# Design review: a minibinder against Winogradskyella dihydroorotase

Target, dihydroorotase from Winogradskyella: MKKIIFTLLCFGFILTASANNDPKIGDLLTVKTPTAQGFNHVDFPKANILIKRGVVTNYKSVNNETVIIDKVETEANGSTTVILKKQDGSKFFGFLNNVKADYTKAIGAGELVAIK

Starting binder: SNSMEKKLIKILLKIAKIIKKILKKQLKAKVKETKKAGKKYGISKKNVKDSIKQLKKKYKILINIVKAFQIFLLN

The two are predicted to dock like this:
Amino acid sequence: MKKIIFTLLCFGFILTASANNDPKIGDLLTVKTPTAQGFNHVDFPKANILIKRGVVTNYKSVNNETVIIDKVETEANGSTTVILKKQDGSKFFGFLNNVKADYTKAIGAGELVAIK
Amino acid sequence: SNSMEKKLIKILLKIAKIIKKILKKQLKAKVKETKKAGKKYGISKKNVKDSIKQLKKKYKILINIVKAFQIFLLN
């Protein structure tokens, strides 16, 4: 009886795990610029780099932008890094092709919003 | 008792085969979806291939866990 109960629980877990919302390439996200401190979990360049490039430092240009997951990197500690590009193929701030983000933390902080 | 338990084990072995079929079907669907998204958004062939490899690795682990439970039920 213990074998049967344990096997049923594990089969239930396997089916639940297979139905998860793991990030994958081609997923669309909306960037939501934080109002106070800039991005904590999306690795957009810091203000000093944007100033050096002659770019406005308020991050408005990326707010409400649709981005695509171009690559997913699963870290050994179980965290997930995503490589993001703009949907239209243009560059962030006129010079940056892609940006890294901590998927779970960026969504949890409201810096990225899943469209699907 | 033992007769009831043996009957339930046979049912679970059949359920395990069904779960493996479901997982294989899910993998095929996700691979097709990944290829479609790669073409739609101009994602590099390398990144599409790597993503599919990651999907296959995940589902192989899940299927191997189901196989391990089939062995567990027979012992």

The 75-residue binder formed two helices joined by a loop. Both helices lay against the target's largely hydrophobic N-terminal helix, from K3 to S18. The binder's loop and flanking turns met a second patch, comprising target D22 to L28, I68 to V72, and K85.

All structures and binding outcomes here were computed, not measured. Each round started from the best design so far, and substitutions were carried forward only where stated.

## The target's N-terminal helix

Round 1 made L12W+I19L in the binder's first helix, where L12 touched target I4, T7, L8 and F11, and I19 touched target F11 and L15. Predicted affinity stood about level with that of the starting design. L19 kept the same partners, while W12 and binder F69 lost target T7. The larger ring reached nothing new.

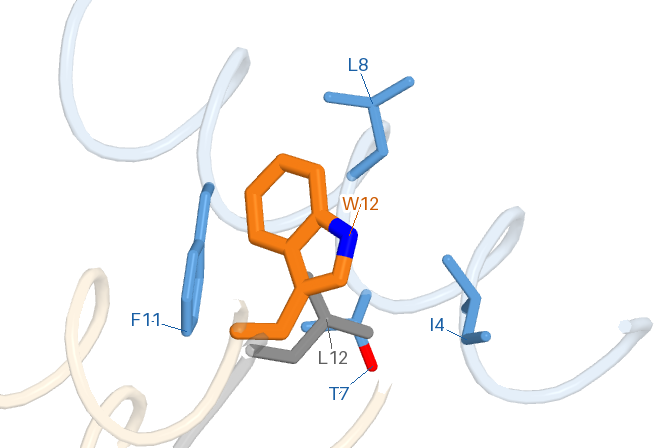
L12W beside target I4, T7, L8 and F11, with the old side chain gray, the new one orange and target residues blue. Here and below, any dashes link polar atoms that lie close in one sampled model; the text follows the consensus of the predictions, so the two can differ.

Round 2 tried F69P in the second helix, replacing a ring that lay against target F6, T7, C10 and F11. Given this substitution, the binder was expected to bind much as before. P69 kept all but F11. Binder I65 and A68 gained contacts while the first helix lost some, and these shifts may have cancelled out.

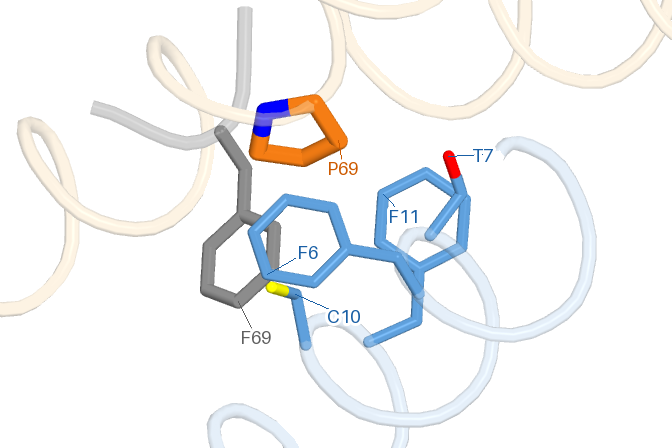
F69P with target F6, T7, C10 and F11.

Round 3 replaced the same ring through F69N. With it, predicted affinity rose, and the substitution was kept. N69 touched target T7 and C10 and hydrogen-bonded to T7, suggesting that a small polar partner suited this hydroxyl on an otherwise greasy surface.

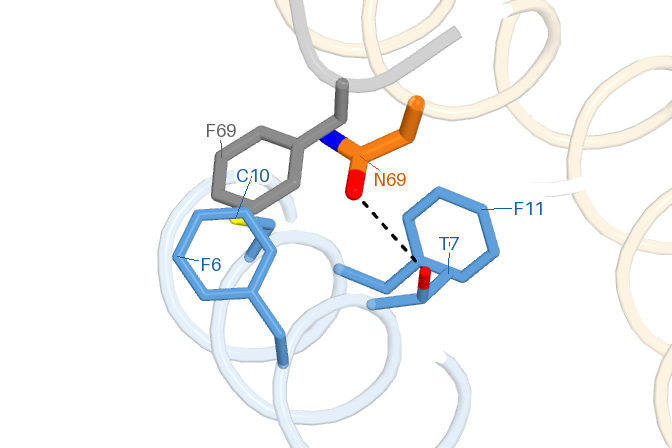
F69N with target F6, T7, C10 and F11.

## Around target F11, I25 and K71

Round 4 combined I19N+N47E. Binder I19 rested on target F11, while N47, in the second helix, touched target K71 and hydrogen-bonded to the backbone of target D70. The pair undermined the modelled interaction. E47 formed a salt bridge with K71 but lost the backbone bond, and N19 only grazed F11. Either loss could have been responsible.

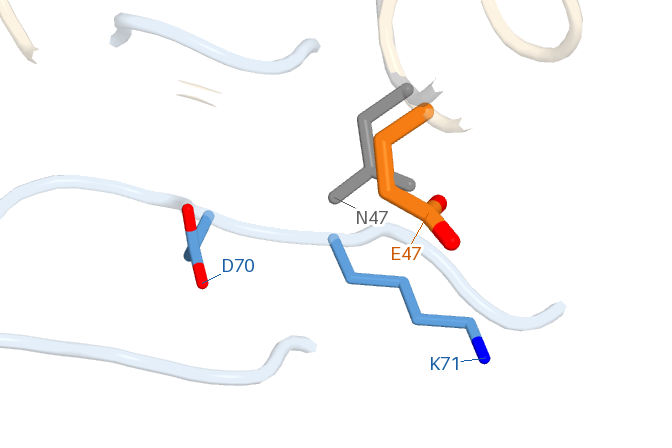
N47E with target D70 and K71.

Round 5 made S51Q in the second helix, where serine touched only target I25. Predicted affinity stood above that of the best design so far, and S51Q was carried forward. The longer side chain also reached target K24 and hydrogen-bonded to the I25 backbone, probably fitting this loop more closely.

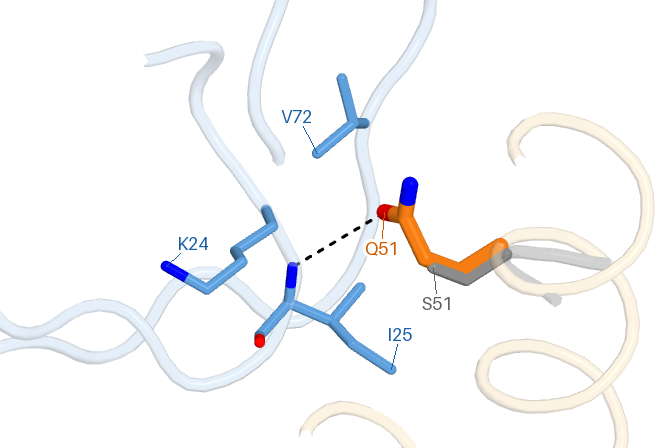
S51Q with target K24, I25 and V72.

Round 6 tried I15V, shortening a first-helix residue that leaned on target F11. The resulting binder was predicted to bind about as well. Valine still reached the ring, so the extra carbon seemed dispensable.

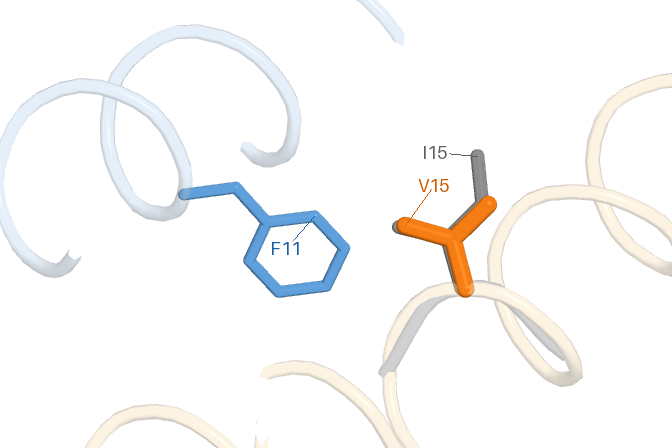
I15V with target F11.

Round 7 paired G42E+Q51F. G42, in the binder's loop, made a backbone hydrogen bond to target K85, and Q51 held target K24 and I25. Predicted affinity fell sharply. The binder could not be placed reliably, leaving no contacts to interpret. The loop may have needed glycine's flexibility, but neither substitution was tested alone.

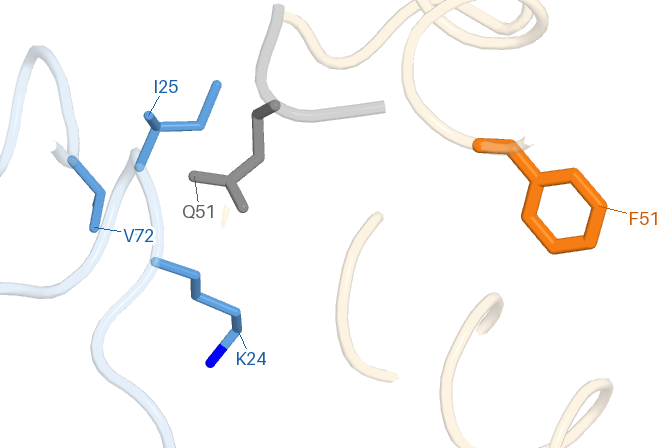
Q51F laid onto the earlier design's pose, with target K24, I25 and V72.

## Target T7 and the P23 to I25 loop

Round 8 made N69P, replacing the asparagine that touched target C10 and hydrogen-bonded to target T7. This weakened the computed interaction. P69 touched target F6, T7 and C10 without that bond, and binder Q26 and L62 lost target S18. Proline had only matched phenylalanine earlier, consistent with an advantage for the polar amide.

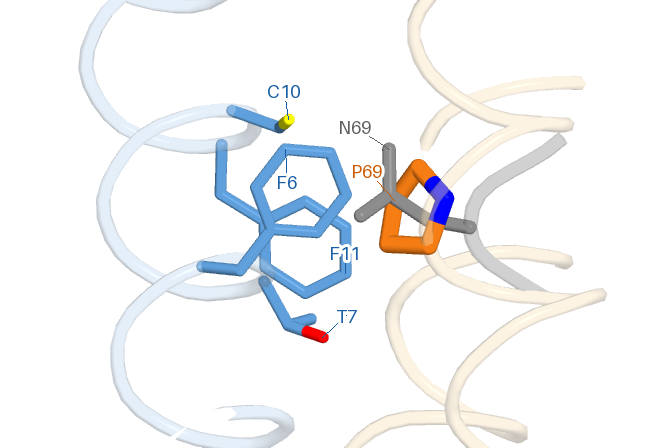
N69P with target F6, T7, C10 and F11.

Round 9 tried Q51R on the glutamine that lay against target K24 and bonded to the I25 backbone. Predicted affinity stood below that of the best design so far. R51 bonded to the target's P23 backbone and touched I25 and V72, but left K24. Binder Q26, T34 and G42 also lost contacts, suggesting that the long, charged side chain disturbed the wider fit.

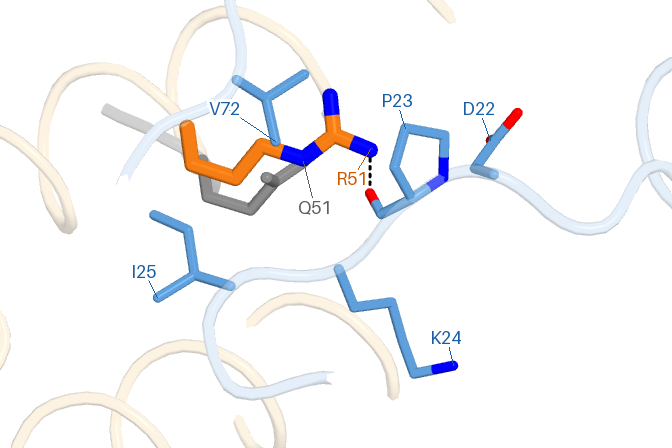
Q51R with target D22, P23, K24, I25 and V72.

Round 10 exchanged the same glutamine through Q51Y. Given tyrosine, the binder was expected to bind about equally well. Like arginine, Y51 bonded to the target's P23 backbone and touched I25 and V72, but it preserved the K24 contact and those elsewhere, which may explain the difference.

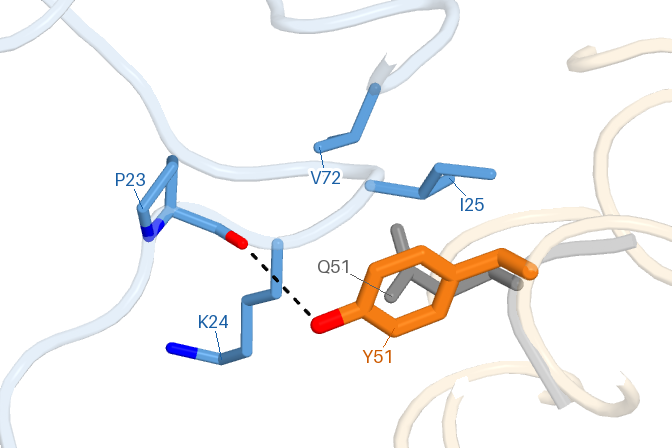
Q51Y with target P23, K24, I25 and V72.

## Along the target from M1 to D22

Round 11 combined A16W+K58V. A16, in the first helix, sat against target F11. K58, in the second, formed a salt bridge with target D22 and a hydrogen bond to the target's A17 backbone. Modelled affinity dropped steeply. W16 spread across target T7, C10, F11 and I14, V58 made no lasting contact, and binder Q26 and Q54 lost hydrogen bonds. Crowding by tryptophan, loss of the lysine, or both could account for this.

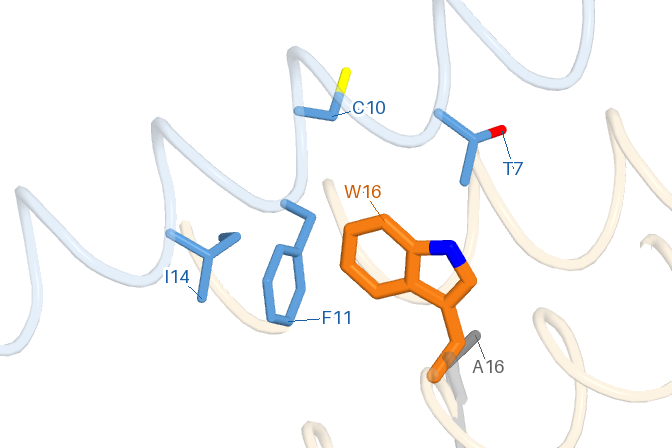
A16W with target T7, C10, F11 and I14.

Round 12 made F72Q+N75Y at the binder's C-terminal end, where F72 lay against target K3 and F6 and the N75 backbone bonded to K3. The predicted interaction was undermined. Y75 kept the backbone bond, while Q72 kept both partners and added hydrogen bonds to target T7 and the K3 backbone. The contacts did not explain the decline, though aromatic burial may have been lost.

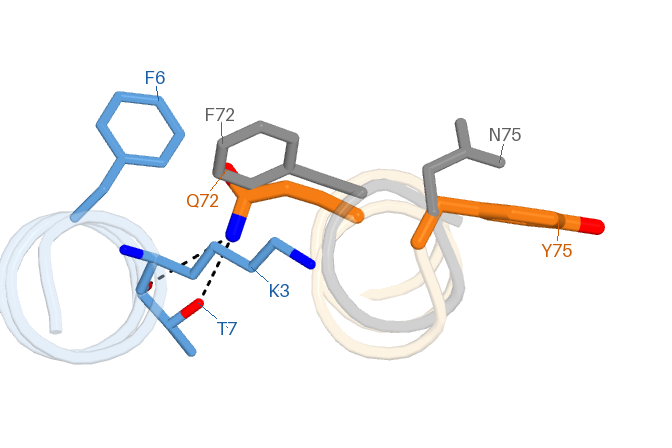
F72Q+N75Y with target K3, F6 and T7.

Round 13 paired I15F+K58H, changing one residue that touched target F11 and another that held target A17 and D22. Computed affinity came out below that of the best design so far. F15 still met F11, but H58 only brushed A17, and binder Q54 lost its bond to the target's V72 backbone. The missing salt bridge was a plausible cause, although K58 was never changed alone.

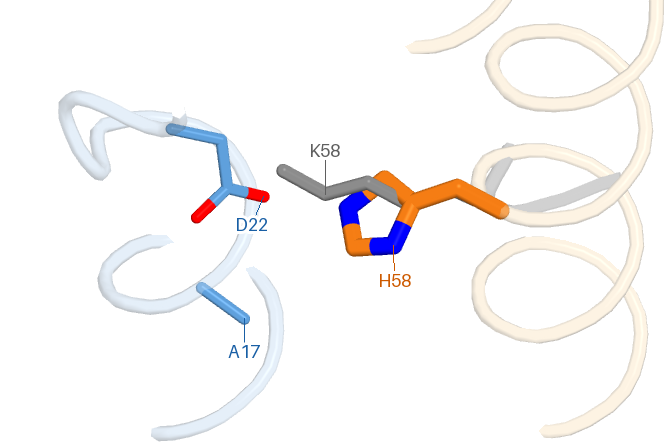
K58H with target A17 and D22.

Round 14 tried E5Y early in the first helix, where glutamate touched target I4. The binder was expected to bind much the same. Y5 kept that contact, and binder F72 gained a backbone bond to target K3 without evident benefit.

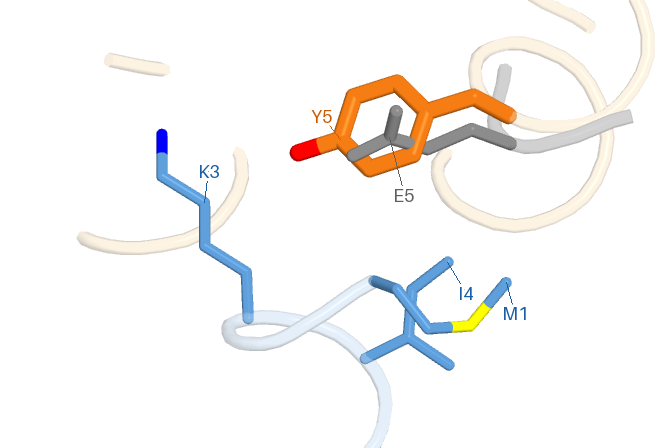
E5Y with target M1, K3 and I4.

## Around target I25, F13 and I14

Round 15 made Q51H, again replacing the glutamine on target K24 and I25. Predicted affinity stayed roughly where it was. H51 touched target K24, I25 and V72 with no hydrogen bond, which suggested that packing across the loop mattered more than glutamine's particular bond.

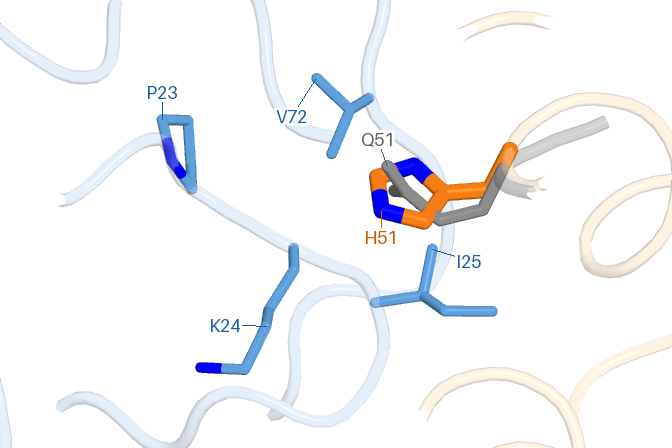
Q51H with target P23, K24, I25 and V72.

Round 16 combined T34A+I65M. T34, in the first helix, touched target I25, and I65, in the second, touched target I14. The pair reinforced the modelled interaction, and both were kept. A34 still met I25, while M65 covered target F13 as well as I14. Binder I19 also picked up target L15, and binder N69 target F11. Methionine's flexible reach may have improved packing, but its share could not be separated from alanine's.

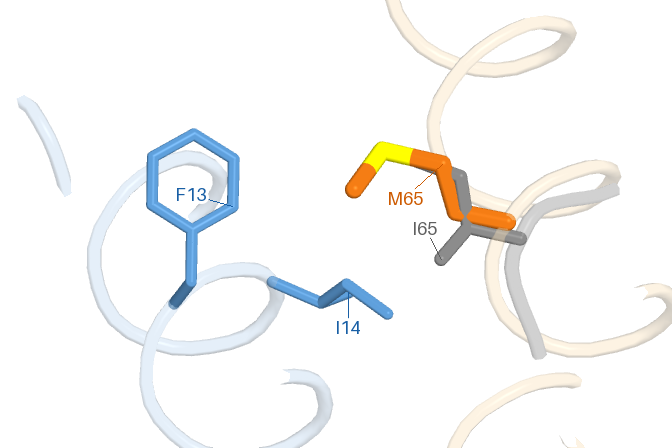
I65M with target F13 and I14.

## The binder's surface around the interface

Round 17 tried Q70E at a second-helix position with no persistent target contact. Predicted affinity stood about level with that of the best design so far. E70 likewise found no partner for its charge.

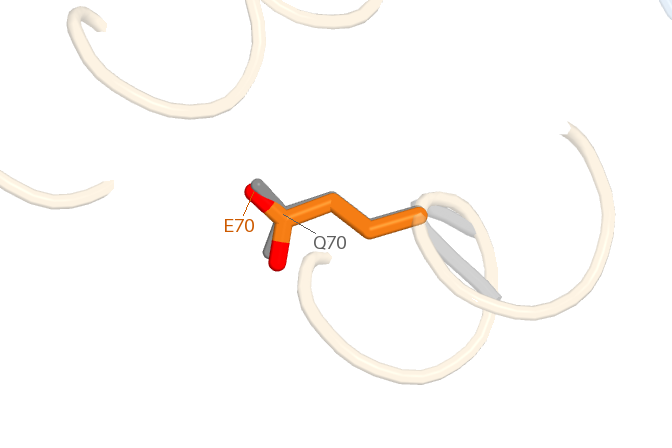
Q70E, with no target residue near enough to draw.

Round 18 made K36E, reversing the charge of a first-helix residue that also lacked a stable target contact. The binder was expected to bind much as before. E36 remained unengaged, probably explaining the indifference.

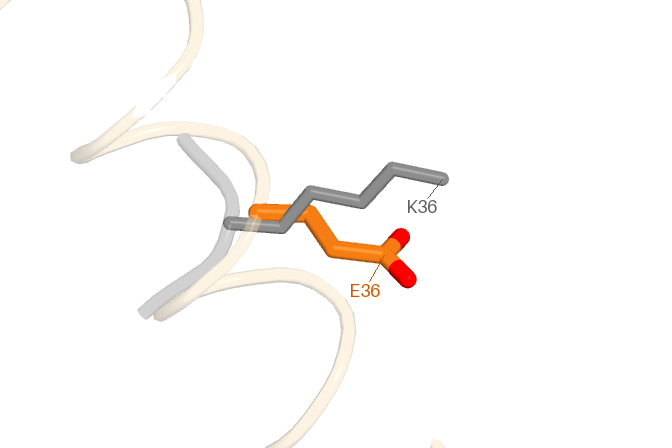
K36E, with no target residue near enough to draw.

## The interface as a whole

The best design overall came from round 16 and carried T34A+S51Q+I65M+F69N. It was predicted to bind far better than the starting design, with a confidently modelled interface.

Final binder: SNSMEKKLIKILLKIAKIIKKILKKQLKAKVKEAKKAGKKYGISKKNVKDQIKQLKKKYKILINMVKANQIFLLN

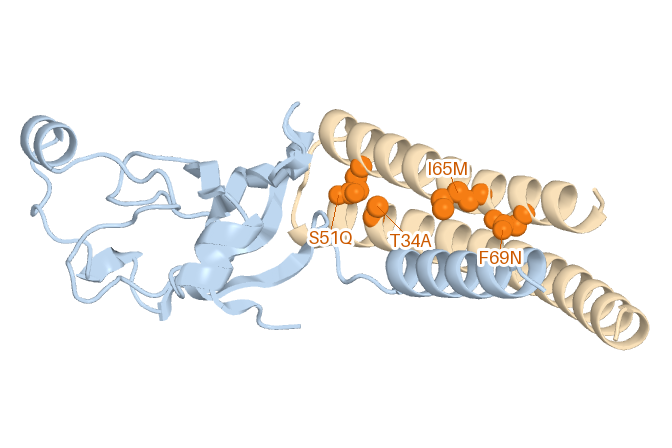
The final complex, with the target pale blue, the binder pale orange and side chains that differ from the start as orange spheres.

Along the target's helix, the predictions favored a hydrophobic binder face: L8, I9 and L12 around target I4; I15, A16 and I19 around target F11; and L23, L62, M65 and V66 around target I14. Methionine at binder position 65 was favored together with alanine at 34. At 69, asparagine outperformed phenylalanine and proline, although its hydrogen bond to target T7 was absent from the final model.

At the second patch, the predictions favored glutamine, tyrosine or histidine at binder position 51, each spanning target K24 and I25, over serine or arginine. Binder Y41, I43 and V48 also packed here but were never varied.

The combinations to avoid, by prediction, were above all G42E+Q51F and A16W+K58V, then I19N+N47E, I15F+K58H and F72Q+N75Y. Since these came as pairs, the cautious reading was to keep the binder's small A16, hydrophobic I19, loop G42 and aromatic F72, along with N47 facing target D70 and K58 facing target D22.